Student: The target is a coenzyme Q-binding protein COQ10 START domain-containing protein from Cyanophyceae: MSEWLEHTVQVEVEQPIDRVWQLWADVEQLPNWMNWITSVQVLENQPELSRWTLSTAGLQFSWKSKITKQIPNQIIQWESIDGLPNRGAIRFYDRATSTIVKMTISYAVPELLARVMNTPFVGRFVESTIQADLDRFRDYAMR

The starting binder is an antibody Fv: VH: EVTLKESGPALVKPTQTLTLTCTFSGFSLSKGHVGVGWIRQPPGKALEWLANIVPDDLKHYNPSLKNRLTISKDTSKNQVVLTMTNMDPVDTATYYCARLRPFDIDVWGQGTMVTVSS VL: DIQMTQSPSSLSASVGDRVTITCLASEDIIILFAWYQQKPGKAPKLLIYAASTLQSGVPSRFSGSGSGTDYTLTISSLQPEDFATYYCQQFYLTTLTFGGGTKVEIK

The predicted pose of the binder on its target:
Amino acid sequence: MSEWLEHTVQVEVEQPIDRVWQLWADVEQLPNWMNWITSVQVLENQPELSRWTLSTAGLQFSWKSKITKQIPNQIIQWESIDGLPNRGAIRFYDRATSTIVKMTISYAVPELLARVMNTPFVGRFVESTIQADLDRFRDYAMR
Amino acid sequence: EVTLKESGPALVKPTQTLTLTCTFSGFSLSKGHVGVGWIRQPPGKALEWLANIVPDDLKHYNPSLKNRLTISKDTSKNQVVLTMTNMDPVDTATYYCARLRPFDIDVWGQGTMVTVSS
Amino acid sequence: DIQMTQSPSSLSASVGDRVTITCLASEDIIILFAWYQQKPGKAPKLLIYAASTLQSGVPSRFSGSGSGTDYTLTISSLQPEDFATYYCQQFYLTTLTFGGGTKVEIK
């Protein structure tokens, strides 16, 4: 049996929303700050599709994602169509001289692994790693 | 190759504060999905977990050592620092730093012996 | 906190013997469990993580089993280099406690 897990993290970046959007809209750039993502390759002739590879703790996962919604300066939404079942959204909120980036990621894993990922130590480790990647985006964008 | 090395004083007097530095190479706390932990081992005795720091500066401490421990990082120097206050002869041990993954500790430093005596 | 009760505290064995070491957790830790080997004067070395997964480079004579509260390390045919102290550790709570250790000595 599989169980869905969900994480929501956010960061405030002191950059205009247009610049923040441009960085996230080019999904092949994500590995520059998303350390757990090793690659994103947009498929030739199908720009709404991409192949993602994740590596963590000696494990490697791959899936194909489809962009299901993309509204400039508002949202990028995706869902997987093969491989690791996952879906998510990146939302952008304009604060004039800064932008809030809010990322929600959902994915399905076997029930035992889901129980493990909800434990006090492992669960905190996983969420802190996702938050740390988003904090690295803030540093990346300020350069 | 991943390495970690502990540094600090070999001798500390009772009541003094111990400061240990872990200098590591081959991985980064800012780019990795790993943390650093501190473990000690009194001569001839078992391993005792002390503290760790994981991504996004999340810290955990051995509750039996209460407010005696502080852990911090300097990612620009690839260092993690442990401070332990009010040292006592029972704190005499080899102190290790190590790389922490979600399920294990996979790489250990060589350890540094700290003796607490008058 | 989770207490990790390791047994035996020591044992004597001959080369070629099958050796079994047990670690009991005071509560269910859902395979969040590792085994380490430590030789005199050396730092510990990871053998097994997630209760049964062998670390890269560890000989296949080592195996781990268990779930819930009961965990076992087995050495199927003891070799001269296996005389060491073995420790278990839980990764369920943020207080990453170790067992008391098992010293394996030559008979």

Where do they meet?

Tutor: Structures and outcomes here are all computed rather than measured. H: and L: mark the heavy and light chains, each numbered sequentially, and target residues have no prefix.

The site is a mostly helical stretch from R115 to R136, plus loop residues N35 and W36. The light chain and CDR-H3 cover the hydrophobic V116, P120, F121 and V122. CDR-H1 and CDR-H2 face F125 and its more polar surroundings.

Student: What does L:L93D do in CDR-L3?

Tutor: It is expected to help, and this variant becomes the current lead. Leucine rests against P120, whereas aspartate only grazes P120 and F121. The contacts don't explain the gain.

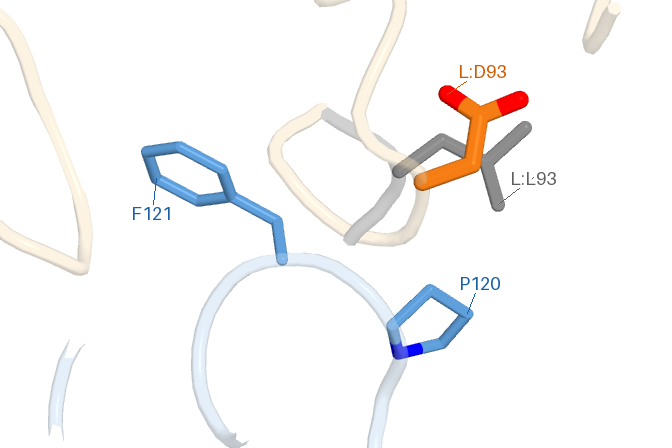
L:L93D beside P120 and F121, with the old side chain gray, the new one orange and target residues blue. Here and below, any dashes link polar atoms that lie close in one sampled model; the text goes by what most predictions agree on, which may be fewer bonds.

Student: And H:P102T in CDR-H3?

Tutor: That mutation is expected to hurt, so proline stays. Its ring touches V122 and F125, while threonine keeps only V122. Losing the nonpolar contact with F125 may be the cost.

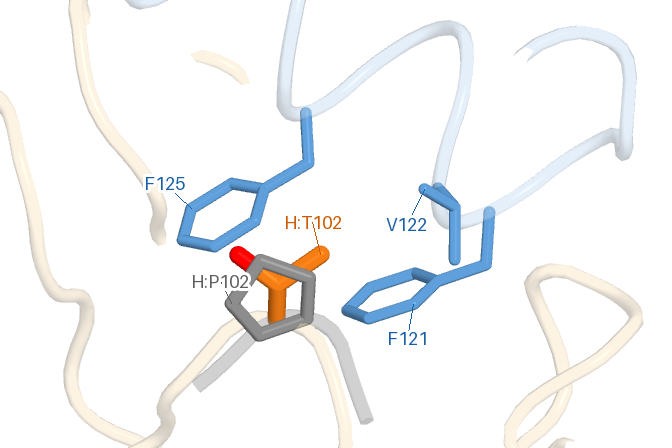
H:P102T with F121, V122 and F125.

Student: What about H:G35A in CDR-H1?

Tutor: It is expected to help greatly and joins the current lead. Glycine hardly reaches F125, but alanine's methyl group sits against it, probably filling a gap. Nearby, H:H33 trades a hydrogen bond to W36 for one to D133, and H:V54 shifts from F125 to S128.

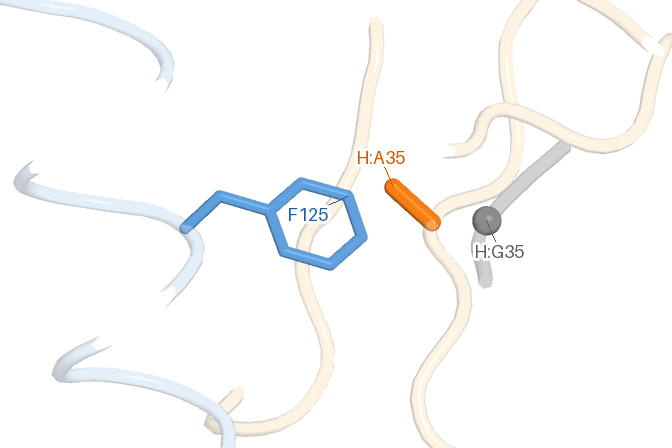
H:G35A next to F125.

Student: How does L:Y92Q fare?

Tutor: It is expected to hurt badly, so tyrosine remains. Glutamine preserves the T119 contact and the backbone hydrogen bond with F121, but loses P120. Aromatic rings stack well on proline, which may be what glutamine cannot replace.

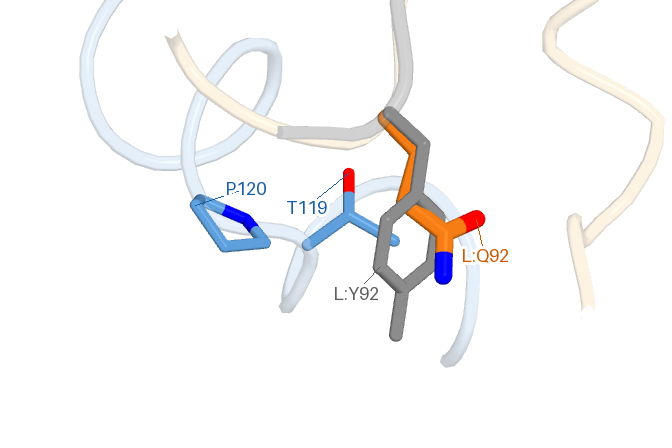
L:Y92Q with T119 and P120.

Student: Suppose H:F103Y and L:F91Y come together?

Tutor: The pair is expected to hurt severely and is dropped. In the current lead, H:F103 lies against V116 and V122, and L:F91 against F121. The variant cannot be placed reliably, so its contacts are unknown. Hydroxyl groups may suit this greasy patch poorly, but neither mutation can be blamed alone.

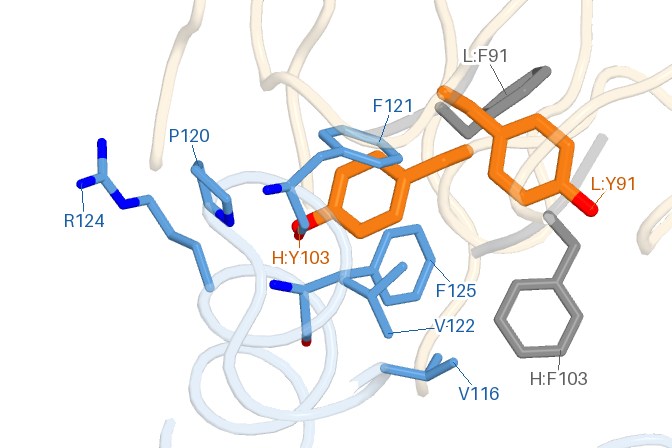
H:F103Y and L:F91Y laid onto the earlier design's pose, near V116, F121 and V122.

Student: And H:V34Y with H:F103W?

Tutor: This variant is expected to hurt a great deal, and neither mutation is kept. H:34 only brushes F125 as either residue, while tryptophan loses phenylalanine's hold on V116 and V122 and finds no stable substitute. CDR-H1 also loses hydrogen bonds to N35 and D133. Added bulk at either position could be disturbing the fit.

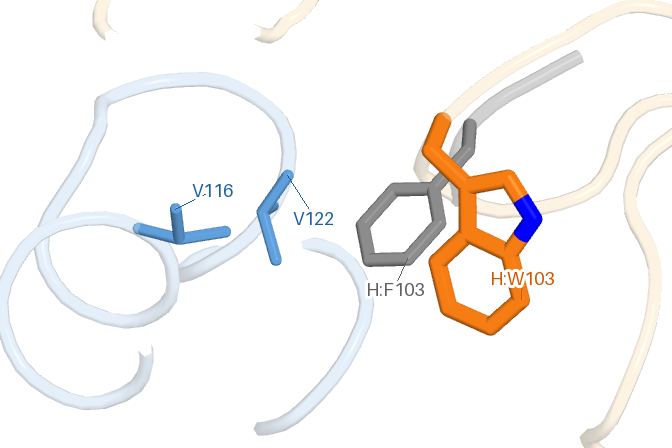
H:F103W with V116 and V122.

Student: What happens with H:S30W and H:K31Q?

Tutor: They are expected to hurt substantially, so the current lead stands. H:30 keeps its backbone hydrogen bond to R136, but H:31 loses its own to N35, and the bond from H:H33 to D133 disappears. The loop seems to shift, though the two effects cannot be separated.

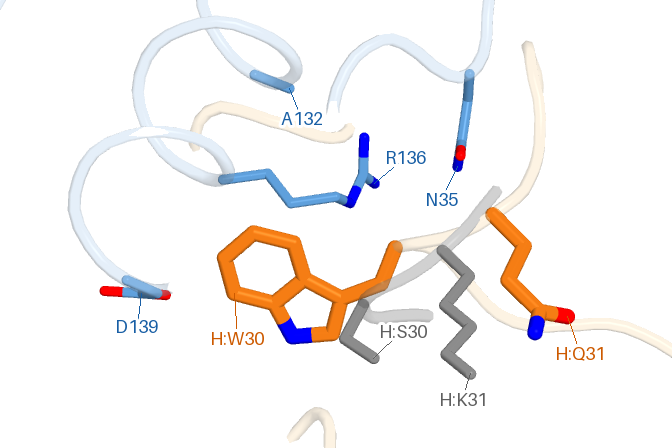
H:S30W and H:K31Q near N35, A132 and R136.

Student: What does H:H33L do?

Tutor: It is expected to hurt sharply, and histidine is retained. Histidine nestles against N35, W36 and T129 while hydrogen bonding to D133. Leucine touches W36, F125, V126 and T129, but its side chain cannot form that bond. Extra hydrophobic contact apparently fails to replace the polar one.

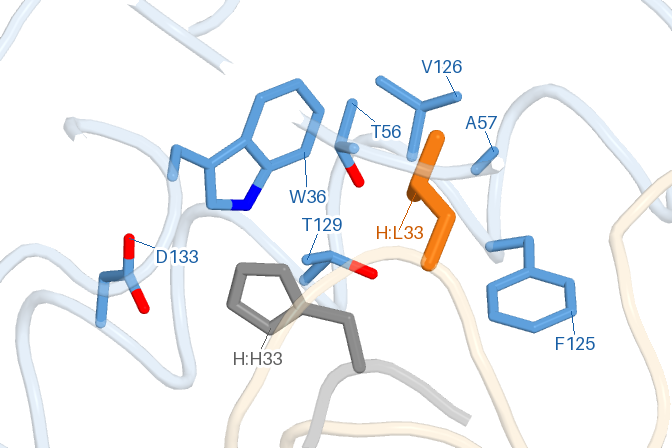
H:H33L among W36, F125, V126, T129 and D133.

Student: How about H:V54L with H:L58D in CDR-H2?

Tutor: Together they are expected to help, and both enter the current lead. At H:54, valine meets only S128, whereas the longer leucine also reaches R124 and F125. At H:58, aspartate keeps the R124 contact and adds a salt bridge to it. H:D56 gains hydrogen bonds to S128 too. Any of these could contribute.

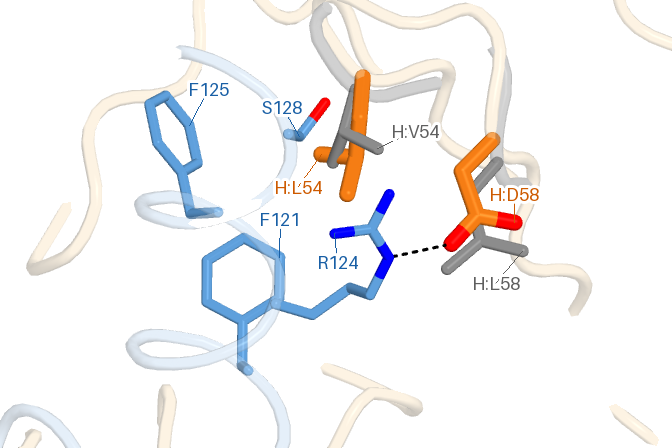
H:V54L and H:L58D with R124, F125 and S128.

Student: And H:D58F?

Tutor: Little change is expected, so aspartate stays. Phenylalanine gives up the salt bridge but still lies along R124, and H:H60 picks up F121. The bridge therefore seems dispensable, perhaps because packing compensates.

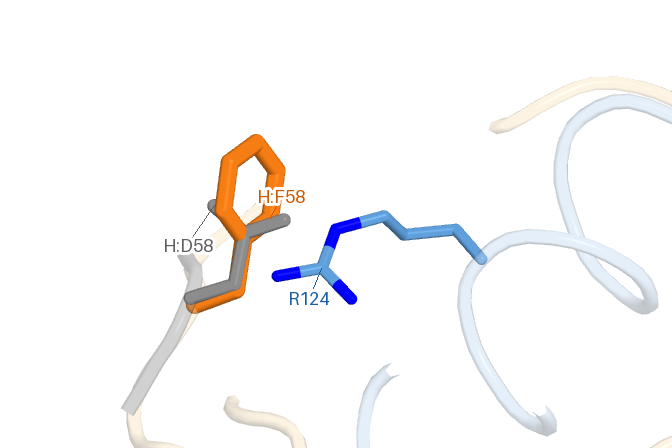
H:D58F beside R124.

Student: What comes of H:D56E?

Tutor: It is expected to hurt greatly and is set aside. Aspartate forms a salt bridge with R124 and a side-chain hydrogen bond to S128. Glutamate loses both, and its charge lies near the similarly negative D135. The extra methylene probably carries the carboxylate away from its partners and toward repulsion.

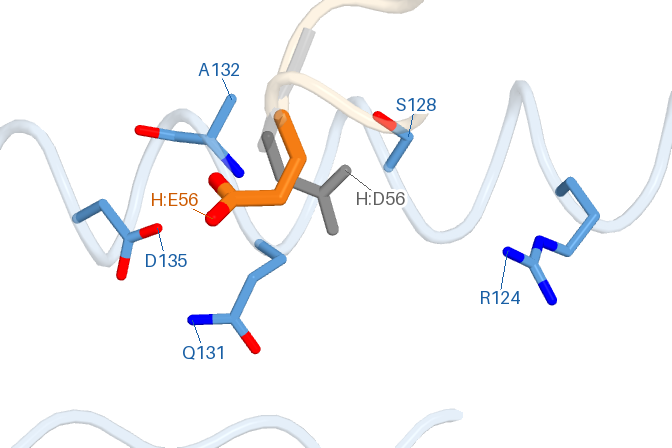
H:D56E with R124, S128, Q131, A132 and D135.

Student: And H:P55V?

Tutor: Valine is expected to hurt considerably, so it is not adopted. Proline fits against S128 and T129, while valine meets S128 and A132. CDR-H1 also loses contacts with N35 and W36, suggesting that proline helps seat the neighboring loop.

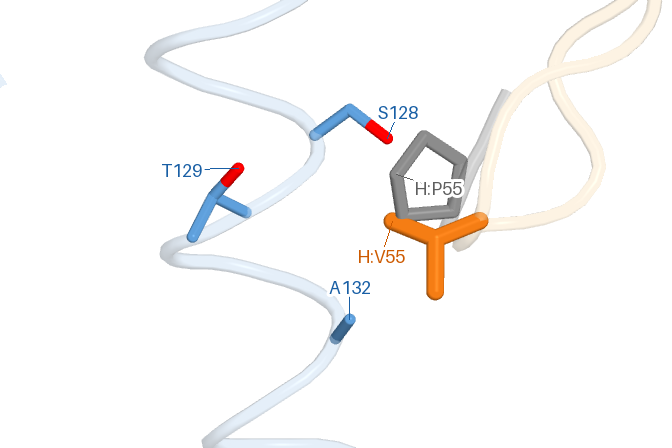
H:P55V with S128, T129 and A132.

Student: What about H:S30D?

Tutor: It is expected to be roughly neutral, and serine remains. The hydrogen bond to R136 persists, as one made through the backbone can, but no salt bridge appears. Elsewhere, H:L54 slips off F125.

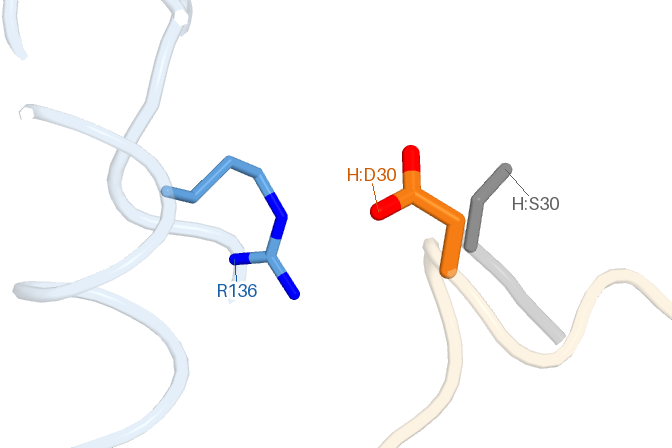
H:S30D next to R136.

Student: How do H:L54Q and H:P55L fare together?

Tutor: They are expected to hurt heavily, leaving the current lead unchanged. Glutamine keeps F125 but loses R124 and S128, and H:55 moves from S128 and T129 to Q131 and A132. CDR-H1 again loses contacts with N35 and W36. That resembles the valine variant, although H:L54Q may share responsibility.

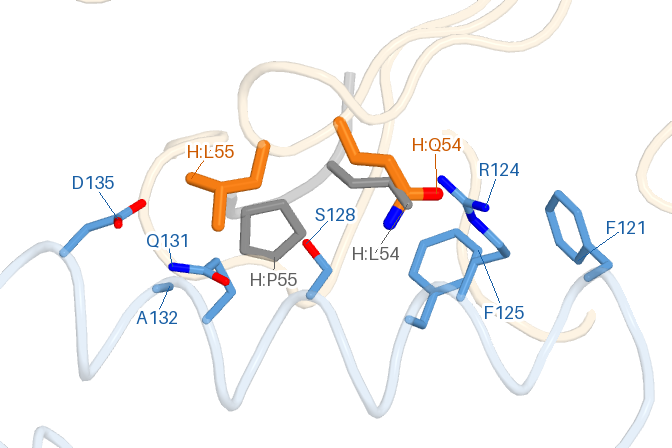
H:L54Q and H:P55L near R124, F125, S128, Q131 and A132.

Student: And H:P55G?

Tutor: Glycine is expected to hurt badly too, so proline is kept. The T129 contact goes, and S128 is only skimmed. H:G32 gains backbone hydrogen bonds to S128 and T129, yet the same N35 and W36 contacts vanish. With smaller and larger replacements both disfavored, proline's rigid shape is probably what matters.

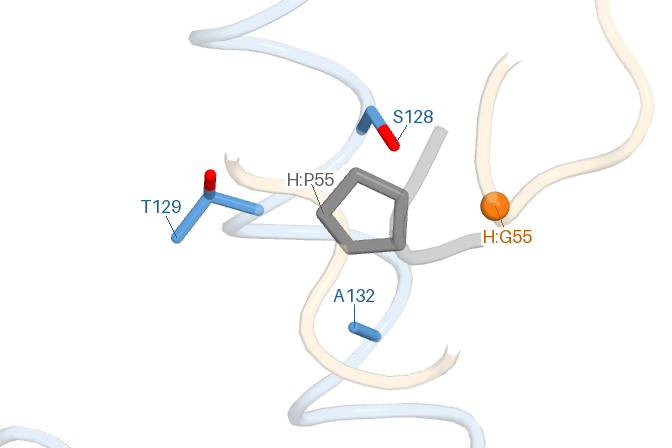
H:P55G with S128, T129 and A132.

Student: Which variant ranks best overall?

Tutor: The one carrying L:L93D, H:G35A, H:V54L and H:L58D, which is predicted to bind far better than the start: VH: EVTLKESGPALVKPTQTLTLTCTFSGFSLSKGHVAVGWIRQPPGKALEWLANILPDDDKHYNPSLKNRLTISKDTSKNQVVLTMTNMDPVDTATYYCARLRPFDIDVWGQGTMVTVSS VL: DIQMTQSPSSLSASVGDRVTITCLASEDIIILFAWYQQKPGKAPKLLIYAASTLQSGVPSRFSGSGSGTDYTLTISSLQPEDFATYYCQQFYDTTLTFGGGTKVEIK

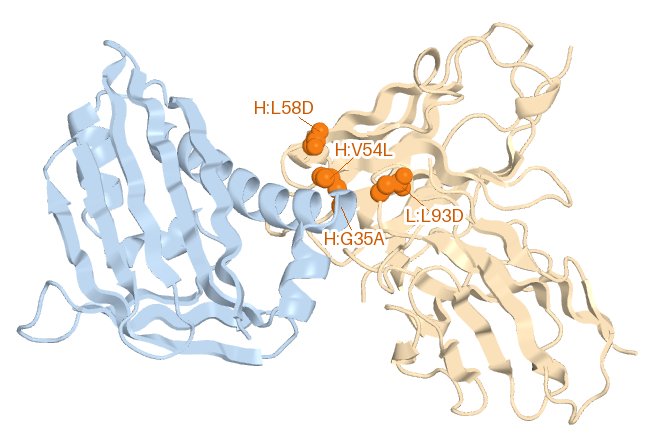
The final complex, with the target pale blue, the binder pale orange and side chains that differ from the start as orange spheres.

Student: What does this target want from a binder?

Tutor: The predictions favor aromatic rings over the patch from V116 to V122, supplied by H:F103, L:F91 and L:Y92, with aspartate preferred to leucine at L:93 on its edge. Around F125 they favor nonpolar packing from H:A35, H:P102 and probably H:L54.

The polar part appears to need precise geometry: histidine at H:33 for D133, proline at H:55 against S128 and T129, and a short acid at H:56 for R124 and S128. There is more freedom at H:58, which accepts aspartate or phenylalanine, and H:30, which accepts serine or aspartate.

The predictions argue against replacing either proline, lengthening H:D56, or removing the rings of H:H33 and L:Y92. Enlarging H:F103 also looks risky, though that evidence comes only from paired mutations.